The target is a DUF4019 domain-containing protein from the Telluria group, or possibly one domain of it.

Target sequence: MRRHINMFILPLLLCAAATSLAKGPQLASITDAQAAKIDAELQVKTTNKALEQAVAEAAPTIAPFLKANSCLGGYDASALNVYAAPGKTYPNNNYIGGPLPTMRRHTKGECATVVRIHGWDMPAKNALRFEVVYVSDSSGESGKSRHELQRQASGEWLFRK

Starting minibinder sequence: LENEEVNIYIKYTDGSGIEHEHWARVTLKELEETIEMFKGNPELTFEIFIILEDGTLVKVAER

This is the structural model for those sequences.
Amino acid sequence: MRRHINMFILPLLLCAAATSLAKGPQLASITDAQAAKIDAELQVKTTNKALEQAVAEAAPTIAPFLKANSCLGGYDASALNVYAAPGKTYPNNNYIGGPLPTMRRHTKGECATVVRIHGWDMPAKNALRFEVVYVSDSSGESGKSRHELQRQASGEWLFRK
Amino acid sequence: LENEEVNIYIKYTDGSGIEHEHWARVTLKELEETIEMFKGNPELTFEIFIILEDGTLVKVAER
Repeated sequence: MRRHINMFILPLLLCAAATSLAKGPQLASITDAQAAKIDAELQVKTTNKALEQAVAEAAPTIAPFLKANSCLGGYDASALNVYAAPGKTYPNNNYIGGPLPTMRRHTKGECATVVRIHGWDMPAKNALRFEVVYVSDSSGESGKSRHELQRQASGEWLFRK
Repeated sequence: LENEEVNIYIKYTDGSGIEHEHWARVTLKELEETIEMFKGNPELTFEIFIILEDGTLVKVAER
């Protein structure tokens, strides 16, 4: 009787639940609805096929970047360096490139919601620009950021700014 | 006076070259704290405005 109770099922379930909640950088936890909104906004449909293809290729970089950046409390952004192009560095101190540091009335422990990803443009064959709009669900404060990615020789798109 | 609220607009470029715009409604105390935060970060270029009721922007800080 005790051997069947000690089978691996219970510890594995507890470990899986704990690790899924603790995996992000030390950020507020993004909600499923917030994450899904980012993914939906990256489903770009346009008559410009080169732009549509570039967005689709860059989405695997843009989505996790925005999911992290919407949750940063404003100081250590070094976890974003995995998305950075050569010559770009996200600091481990004094980062205000995310929305939350300027949202003074935002409820602590909550991420900002990405409400729109738009303004898509290709200033060059290997460059992709966009704007992201964040809103605090708790305060109504909003922020907008303009980004540019560079396509690497590997085919990977990485943030230049 | 410190509890009085204003609408603000901030236009800034961070040390990584990312351009940002920010809109908020804040107390005058919170605006002062925001100005101090921006002035305390030497890598920022910025303009901070109060938005008047008629939509006019009044610049209150910059670098």

Every structure and outcome here is a computed prediction, and none has been tested at the bench.

We begin with Y12L. Applied to the starting design, our first template, this mutation is predicted to disfavor binding. Tyr12 sits on the binder's first strand, where it hydrogen-bonds to the backbone of the target's Ile96 and rests against both Ile96 and Thr102. Leucine is shorter and has no hydroxyl, so the hydrogen bond goes and it only grazes Ile96. Elsewhere, the binder's Glu30 gains contact with the target's Arg104, while the binder's Arg25 loses its backbone hydrogen bond to the target's Arg105. The likely lesson is that this position needs tyrosine's reach, its polar tip, or both. We keep Tyr12.

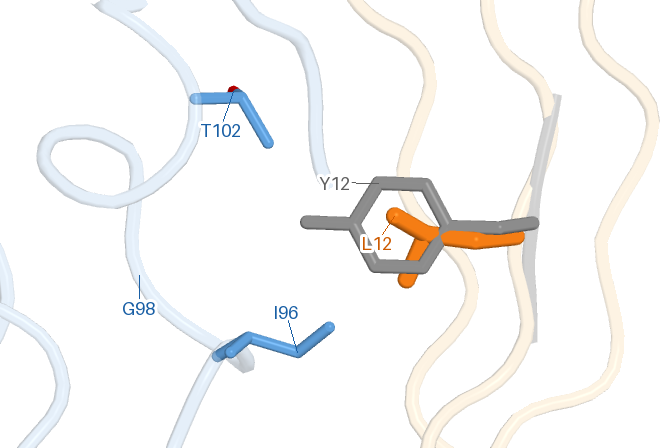
Y12L, with the old side chain in gray, the new one in orange, and the target's Ile96, Gly98 and Thr102 in blue. In every panel, a dashed line is a polar contact in that particular model; a bond that most other predictions lack is treated as absent in the text.

Given E33H, the model would expect binding that is essentially unaltered. Glu33, on the binder's helix, forms a salt bridge with the target's Arg104, whereas histidine, which is mostly uncharged, makes only glancing contact with that arginine. So a salt bridge disappears at no evident cost. Perhaps water competes well for these charges, leaving the pair worth little. The template stays as it is.

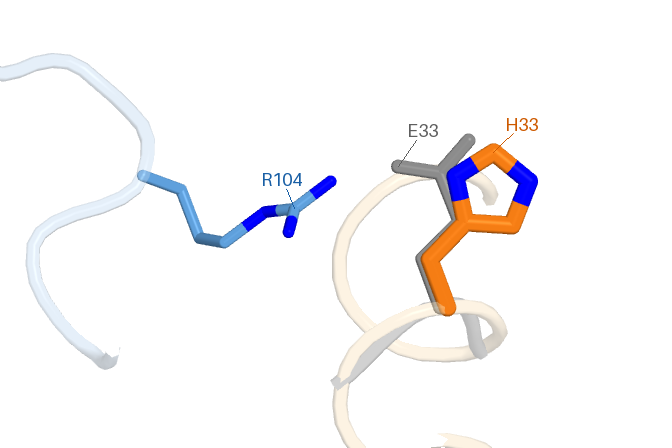
E33H beside the target's Arg104.

Introducing I18T is predicted to raise binding to the target by a large margin. Ile18, on the binder's second strand, lies against the target's His147 and Lys161. Threonine keeps the Lys161 contact and makes no new one, so the contacts alone don't explain the gain. Both side chains are beta-branched and at home in a strand, but threonine is smaller and carries a hydroxyl, which may sit more comfortably among these polar neighbors. This variant becomes the template.

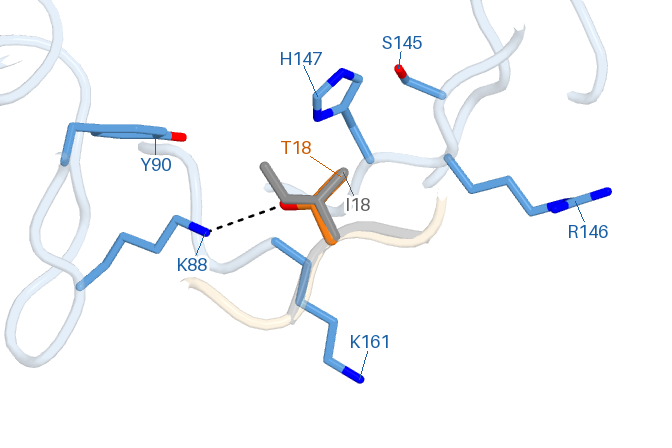
I18T among the target's Lys88, Tyr90, Ser145, Arg146, His147 and Lys161.

Applied to that template, H22E strongly disfavors binding in the prediction. His22 is farther along the second strand, which pairs backbone to backbone with a strand of the target. It hydrogen-bonds to the backbone of the target's Thr102 and Ser142 and to the Thr102 side chain, and it nestles against Thr102 and Met103. With glutamate here, the model cannot place the binder with any confidence, so we have no new contacts to read. Plausibly, a flexible acid is a poor substitute for a ring, especially near backbone carbonyls and the target's Glu141. His22 stays.

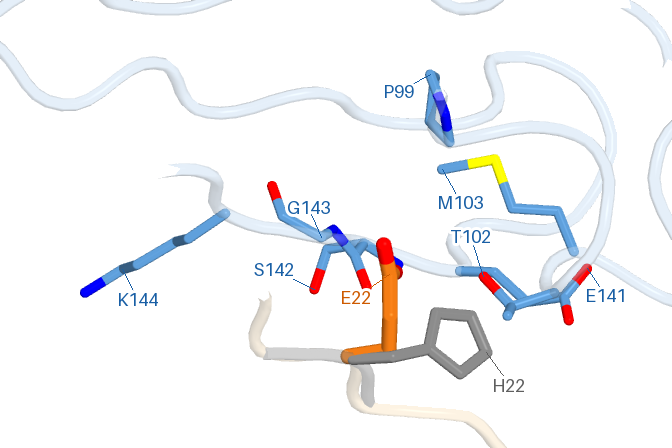
H22E, with the variant laid onto the earlier design's pose near the target's Thr102, Met103, Glu141 and Ser142.

Given H22K, the model would expect binding that is diminished. Lysine still touches the target's Thr102 and finds a hydrogen bond to the backbone of Gly98, but it gives up histidine's hydrogen bonds and the contact with Met103. Both charges have now fared worse than histidine, which suggests that the site prefers a flat, largely neutral side chain to a flexible, charged one. Again we keep His22.

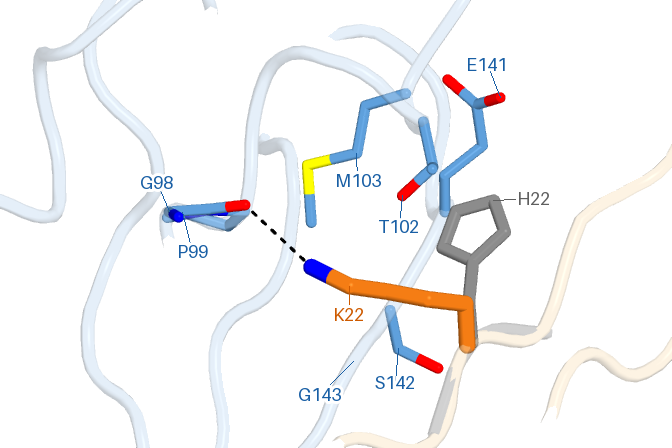
H22K with the target's Gly98, Thr102, Met103 and Ser142.

Introducing E21W is expected to leave binding to the target intact. In the template, the binder's Glu21 shares a backbone hydrogen bond with the target's Lys144. Its side chain forms a salt bridge with the target's Arg146, but also sits close to the like charge of Glu131. Tryptophan preserves the backbone bond and lays its ring along the target's Lys144, Ser145 and Arg146. It appears to be an even trade: the attraction and the repulsion both go, and surface contact takes their place. We carry on with Glu21.

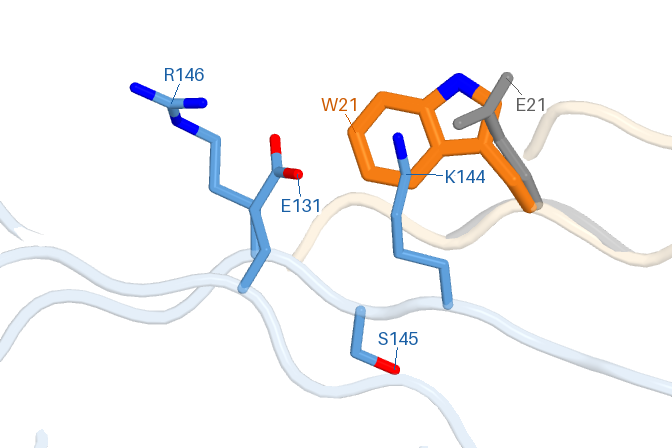
E21W near the target's Glu131, Lys144, Ser145 and Arg146.

Applied to the template, G40A comes out as binding-neutral in the model. Position 40 is on the binder's helix, and neither glycine nor alanine makes a lasting contact with the target, although the binder's Glu33 does pick up some packing against the target's Arg104. Alanine generally suits a helix better than glycine does, but any such benefit fails to show here. We leave Gly40 in place.

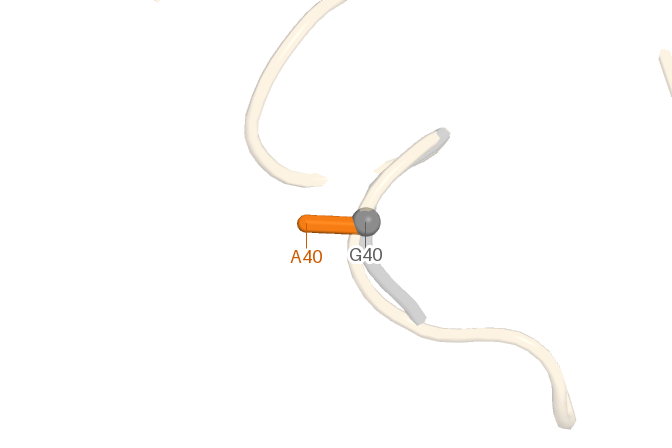
G40A, with no target residue close enough to be drawn.

Given F38W, the model would expect binding that is much the same. Phe38 reaches from the binder's helix to the target's Ile96 and Thr102, the same patch that the binder's Tyr12 uses, and tryptophan covers those residues too. Around it, the binder's Asp14 gains contact with the target's Gly97, and the binder's Asn41 loses its hydrogen bond to the backbone of the target's Asn94. The patch seems to accept either aromatic ring without rewarding the extra bulk, so Phe38 remains.

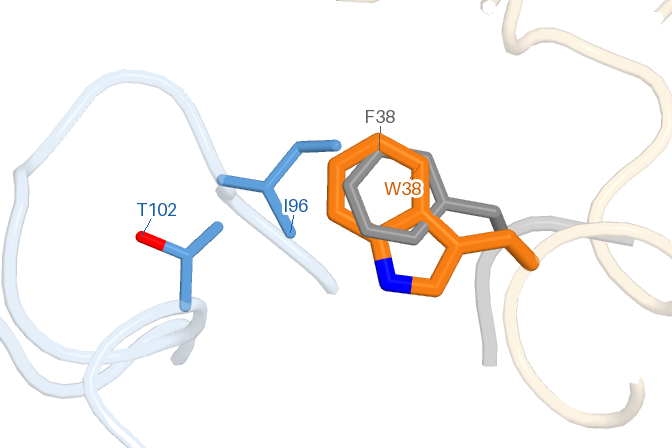
F38W against the target's Ile96 and Thr102.

Introducing E19L is predicted to lower binding to the target. The binder's Glu19 takes part in the strand pairing through a backbone hydrogen bond with the target's Arg146. Leucine keeps that bond and even adds side-chain contact with the arginine, so the contacts offer no clear reason for the loss. One possibility is that the negative charge complements this basic stretch of the target even without a steady salt bridge. Glu19 stays.

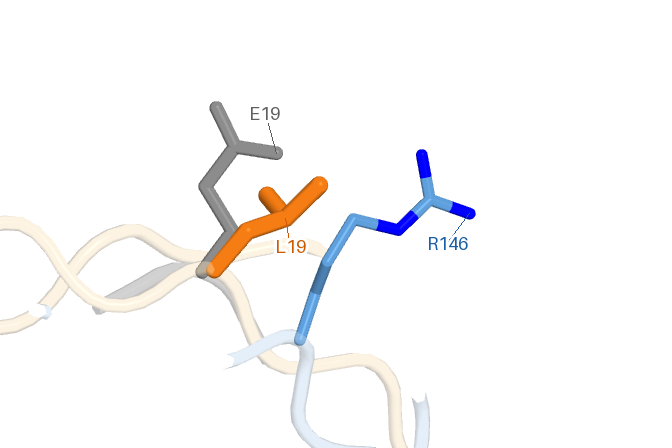
E19L beside the target's Arg146.

Applied to the template, H22F is predicted to be binding-neutral. Phenylalanine can make none of histidine's side-chain hydrogen bonds, yet it keeps the contacts with the target's Thr102 and Met103 and extends them to Glu141 and Ser142. Next door, the binder's Glu21 settles against the target's Lys144. Set this beside glutamate and lysine, and the natural inference is that position 22 wants a ring, with extra packing able to stand in for the hydrogen bonds. With nothing gained, we retain His22.

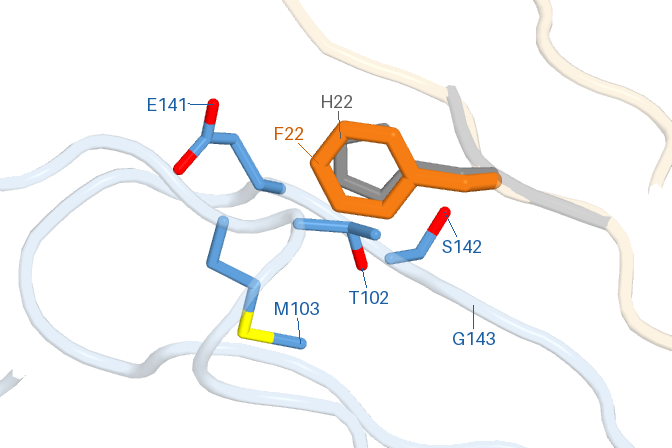
H22F among the target's Thr102, Met103, Glu141, Ser142 and Gly143.

Given E33K, the model would expect binding that is largely unchanged. This reverses the binder's charge beside the target's Arg104. The salt bridge is lost, but lysine still lies against the arginine, and the binder's Met37 gains contact with the target's Thr102. Glutamate, histidine and lysine all fare alike at position 33, which strengthens the case that this salt bridge contributes little. The template keeps Glu33.

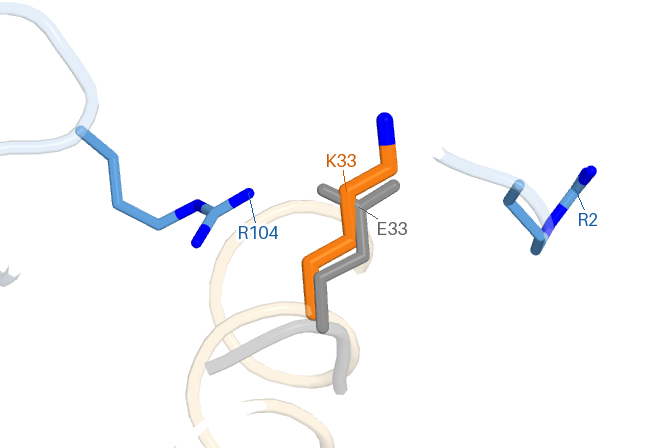
E33K with the target's Arg2 and Arg104.

Introducing S16M will, by the model's estimate, raise binding to the target. Ser16 sits in the loop between the binder's first two strands, where it touches the target's Lys88 and hydrogen-bonds to it through both backbone and side chain. Methionine gives up those bonds and stretches along a target loop, across Lys88, Thr89 and Tyr90. The binder's Thr18 also comes into contact with the target's His147. A long, flexible, nonpolar chain probably gains more from covering this surface than serine gains from polar bonds that water could also supply. This variant, carrying I18T+S16M, is our new template.

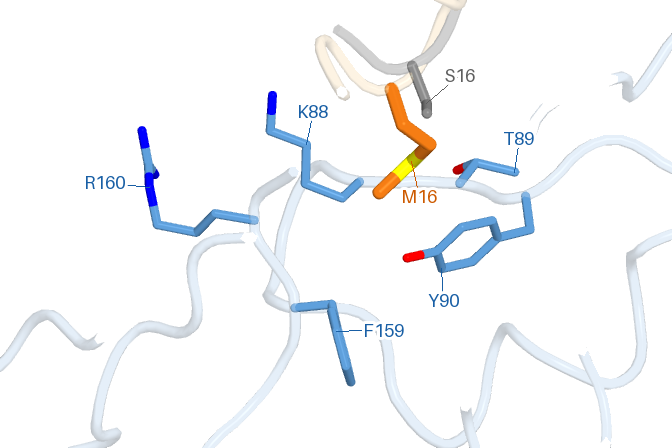
S16M near the target's Lys88, Thr89, Tyr90, Phe159 and Arg160.

Applied to this template, T18K is predicted to disfavor binding. Like the binder's Thr18, lysine touches the target's His147 and Lys161, and it adds a hydrogen bond to the target's Tyr95. Why doesn't that help? It may be that a long, positive side chain is costly beside Lys161, and lysine also lacks the beta-branching that favors a strand. We keep Thr18.

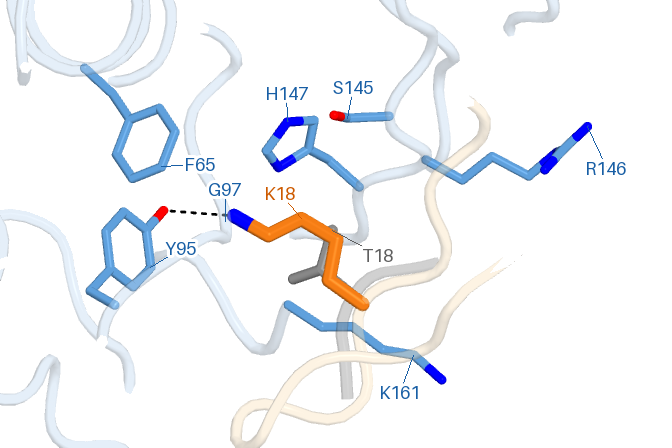
T18K among the target's Tyr95, Ser145, Arg146, His147 and Lys161.

Given T18D, the model would expect binding that is weaker. Aspartate forms a salt bridge with the target's Lys88 and stays against Lys161, but loses His147. The binder's Met16 shifts from the target's Thr89 toward Pro91 and Tyr95, and the binder's Glu21 gains a salt bridge with the target's Lys144. The new charge pairs evidently don't compensate, perhaps because aspartate is a poor strand former and costly to strip of water. Threonine has now outdone isoleucine, lysine and aspartate, which points to a preference for something small, polar and uncharged. It stays.

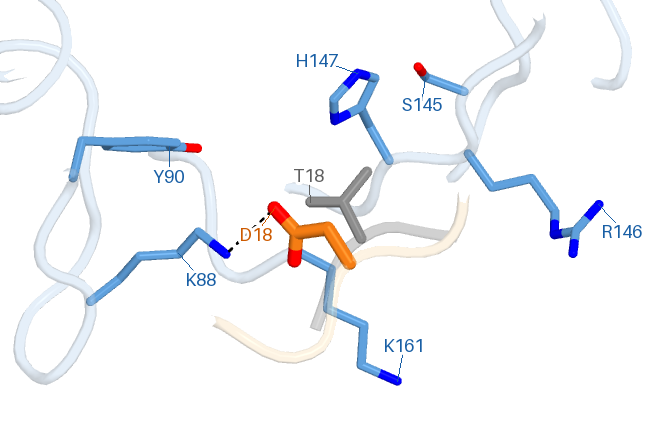
T18D among the target's Lys88, Tyr90, His147 and Lys161.

Introducing M16W is expected to lower binding to the target. Where the binder's Met16 lies along the target's Lys88, Thr89 and Tyr90, tryptophan contacts Lys88, Tyr90, Pro91 and Tyr95 and hydrogen-bonds to the backbone of Thr89. That looks richer, but the binder's Thr18 loses its contact with the target's His147, the contact that appeared when methionine came in. The rigid, bulky ring may push the neighboring strand out of position where methionine can adapt. Met16 remains.

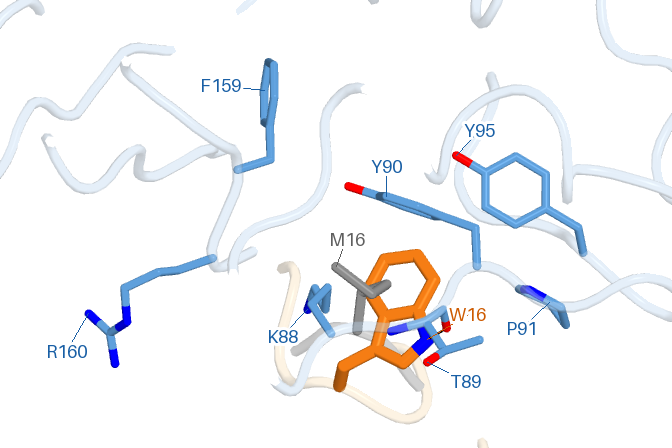
M16W against the target's Lys88, Thr89, Tyr90, Pro91 and Tyr95.

Applied to the template, N41T is computed to be binding-neutral. Asn41, in the loop after the binder's helix, hydrogen-bonds to the backbone of the target's Asn94, while the shorter threonine only brushes that residue. The same bond vanished without a net penalty in F38W, so it appears dispensable. We keep Asn41.

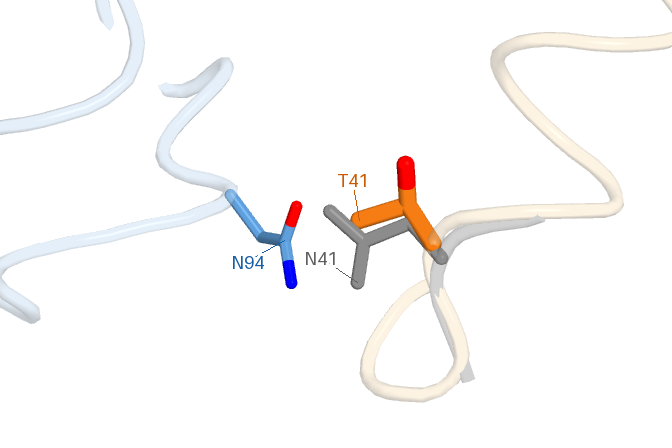
N41T beside the target's Asn94, with the old binder laid onto the new pose.

The best design overall is therefore the starting sequence with I18T+S16M. It is predicted to bind far better than the start, and its interface is modelled with confidence.

Final sequence: LENEEVNIYIKYTDGMGTEHEHWARVTLKELEETIEMFKGNPELTFEIFIILEDGTLVKVAER

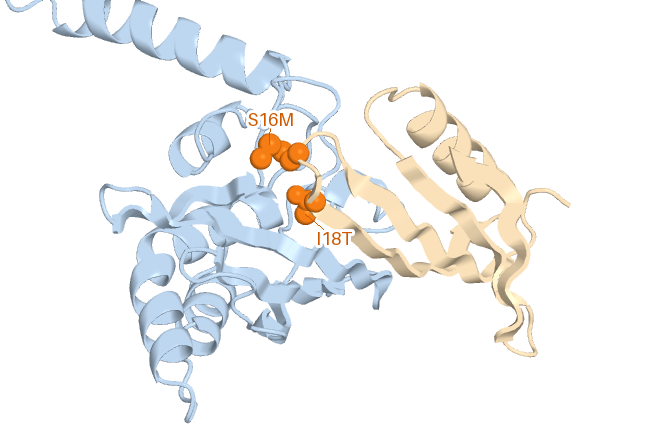
The whole final complex, with the target in pale blue, the binder in pale orange, and the side chains changed by I18T+S16M as orange spheres.

So what does this target want from a binder? The predictions favor an interface built on strand pairing, with the backbone of the binder's Glu19, Glu21 and Trp23 bonded to the target's Arg146, Lys144 and Ser142. Along that binder strand, they favor a ring at position 22, histidine or phenylalanine, against the target's Thr102 and Met103. They also favor small, neutral threonine at 18, beside the target's His147 and Lys161, and glutamate over leucine at 19. The target's Ile96 and Thr102 are well served by aromatics, with tyrosine at binder position 12 and phenylalanine or tryptophan at 38, and its loop from Lys88 to Tyr90 by a flexible methionine at 16. Binder positions 21, 33, 40 and 41 tolerate the substitutions tried.

The predictions argue against charge at binder positions 18 and 22, above all glutamate at 22, and against isoleucine at 18, leucine at 12 and tryptophan at 16. They also caution against counting on an added salt bridge or hydrogen bond, since on this surface the shape and fit of a side chain seem to matter more.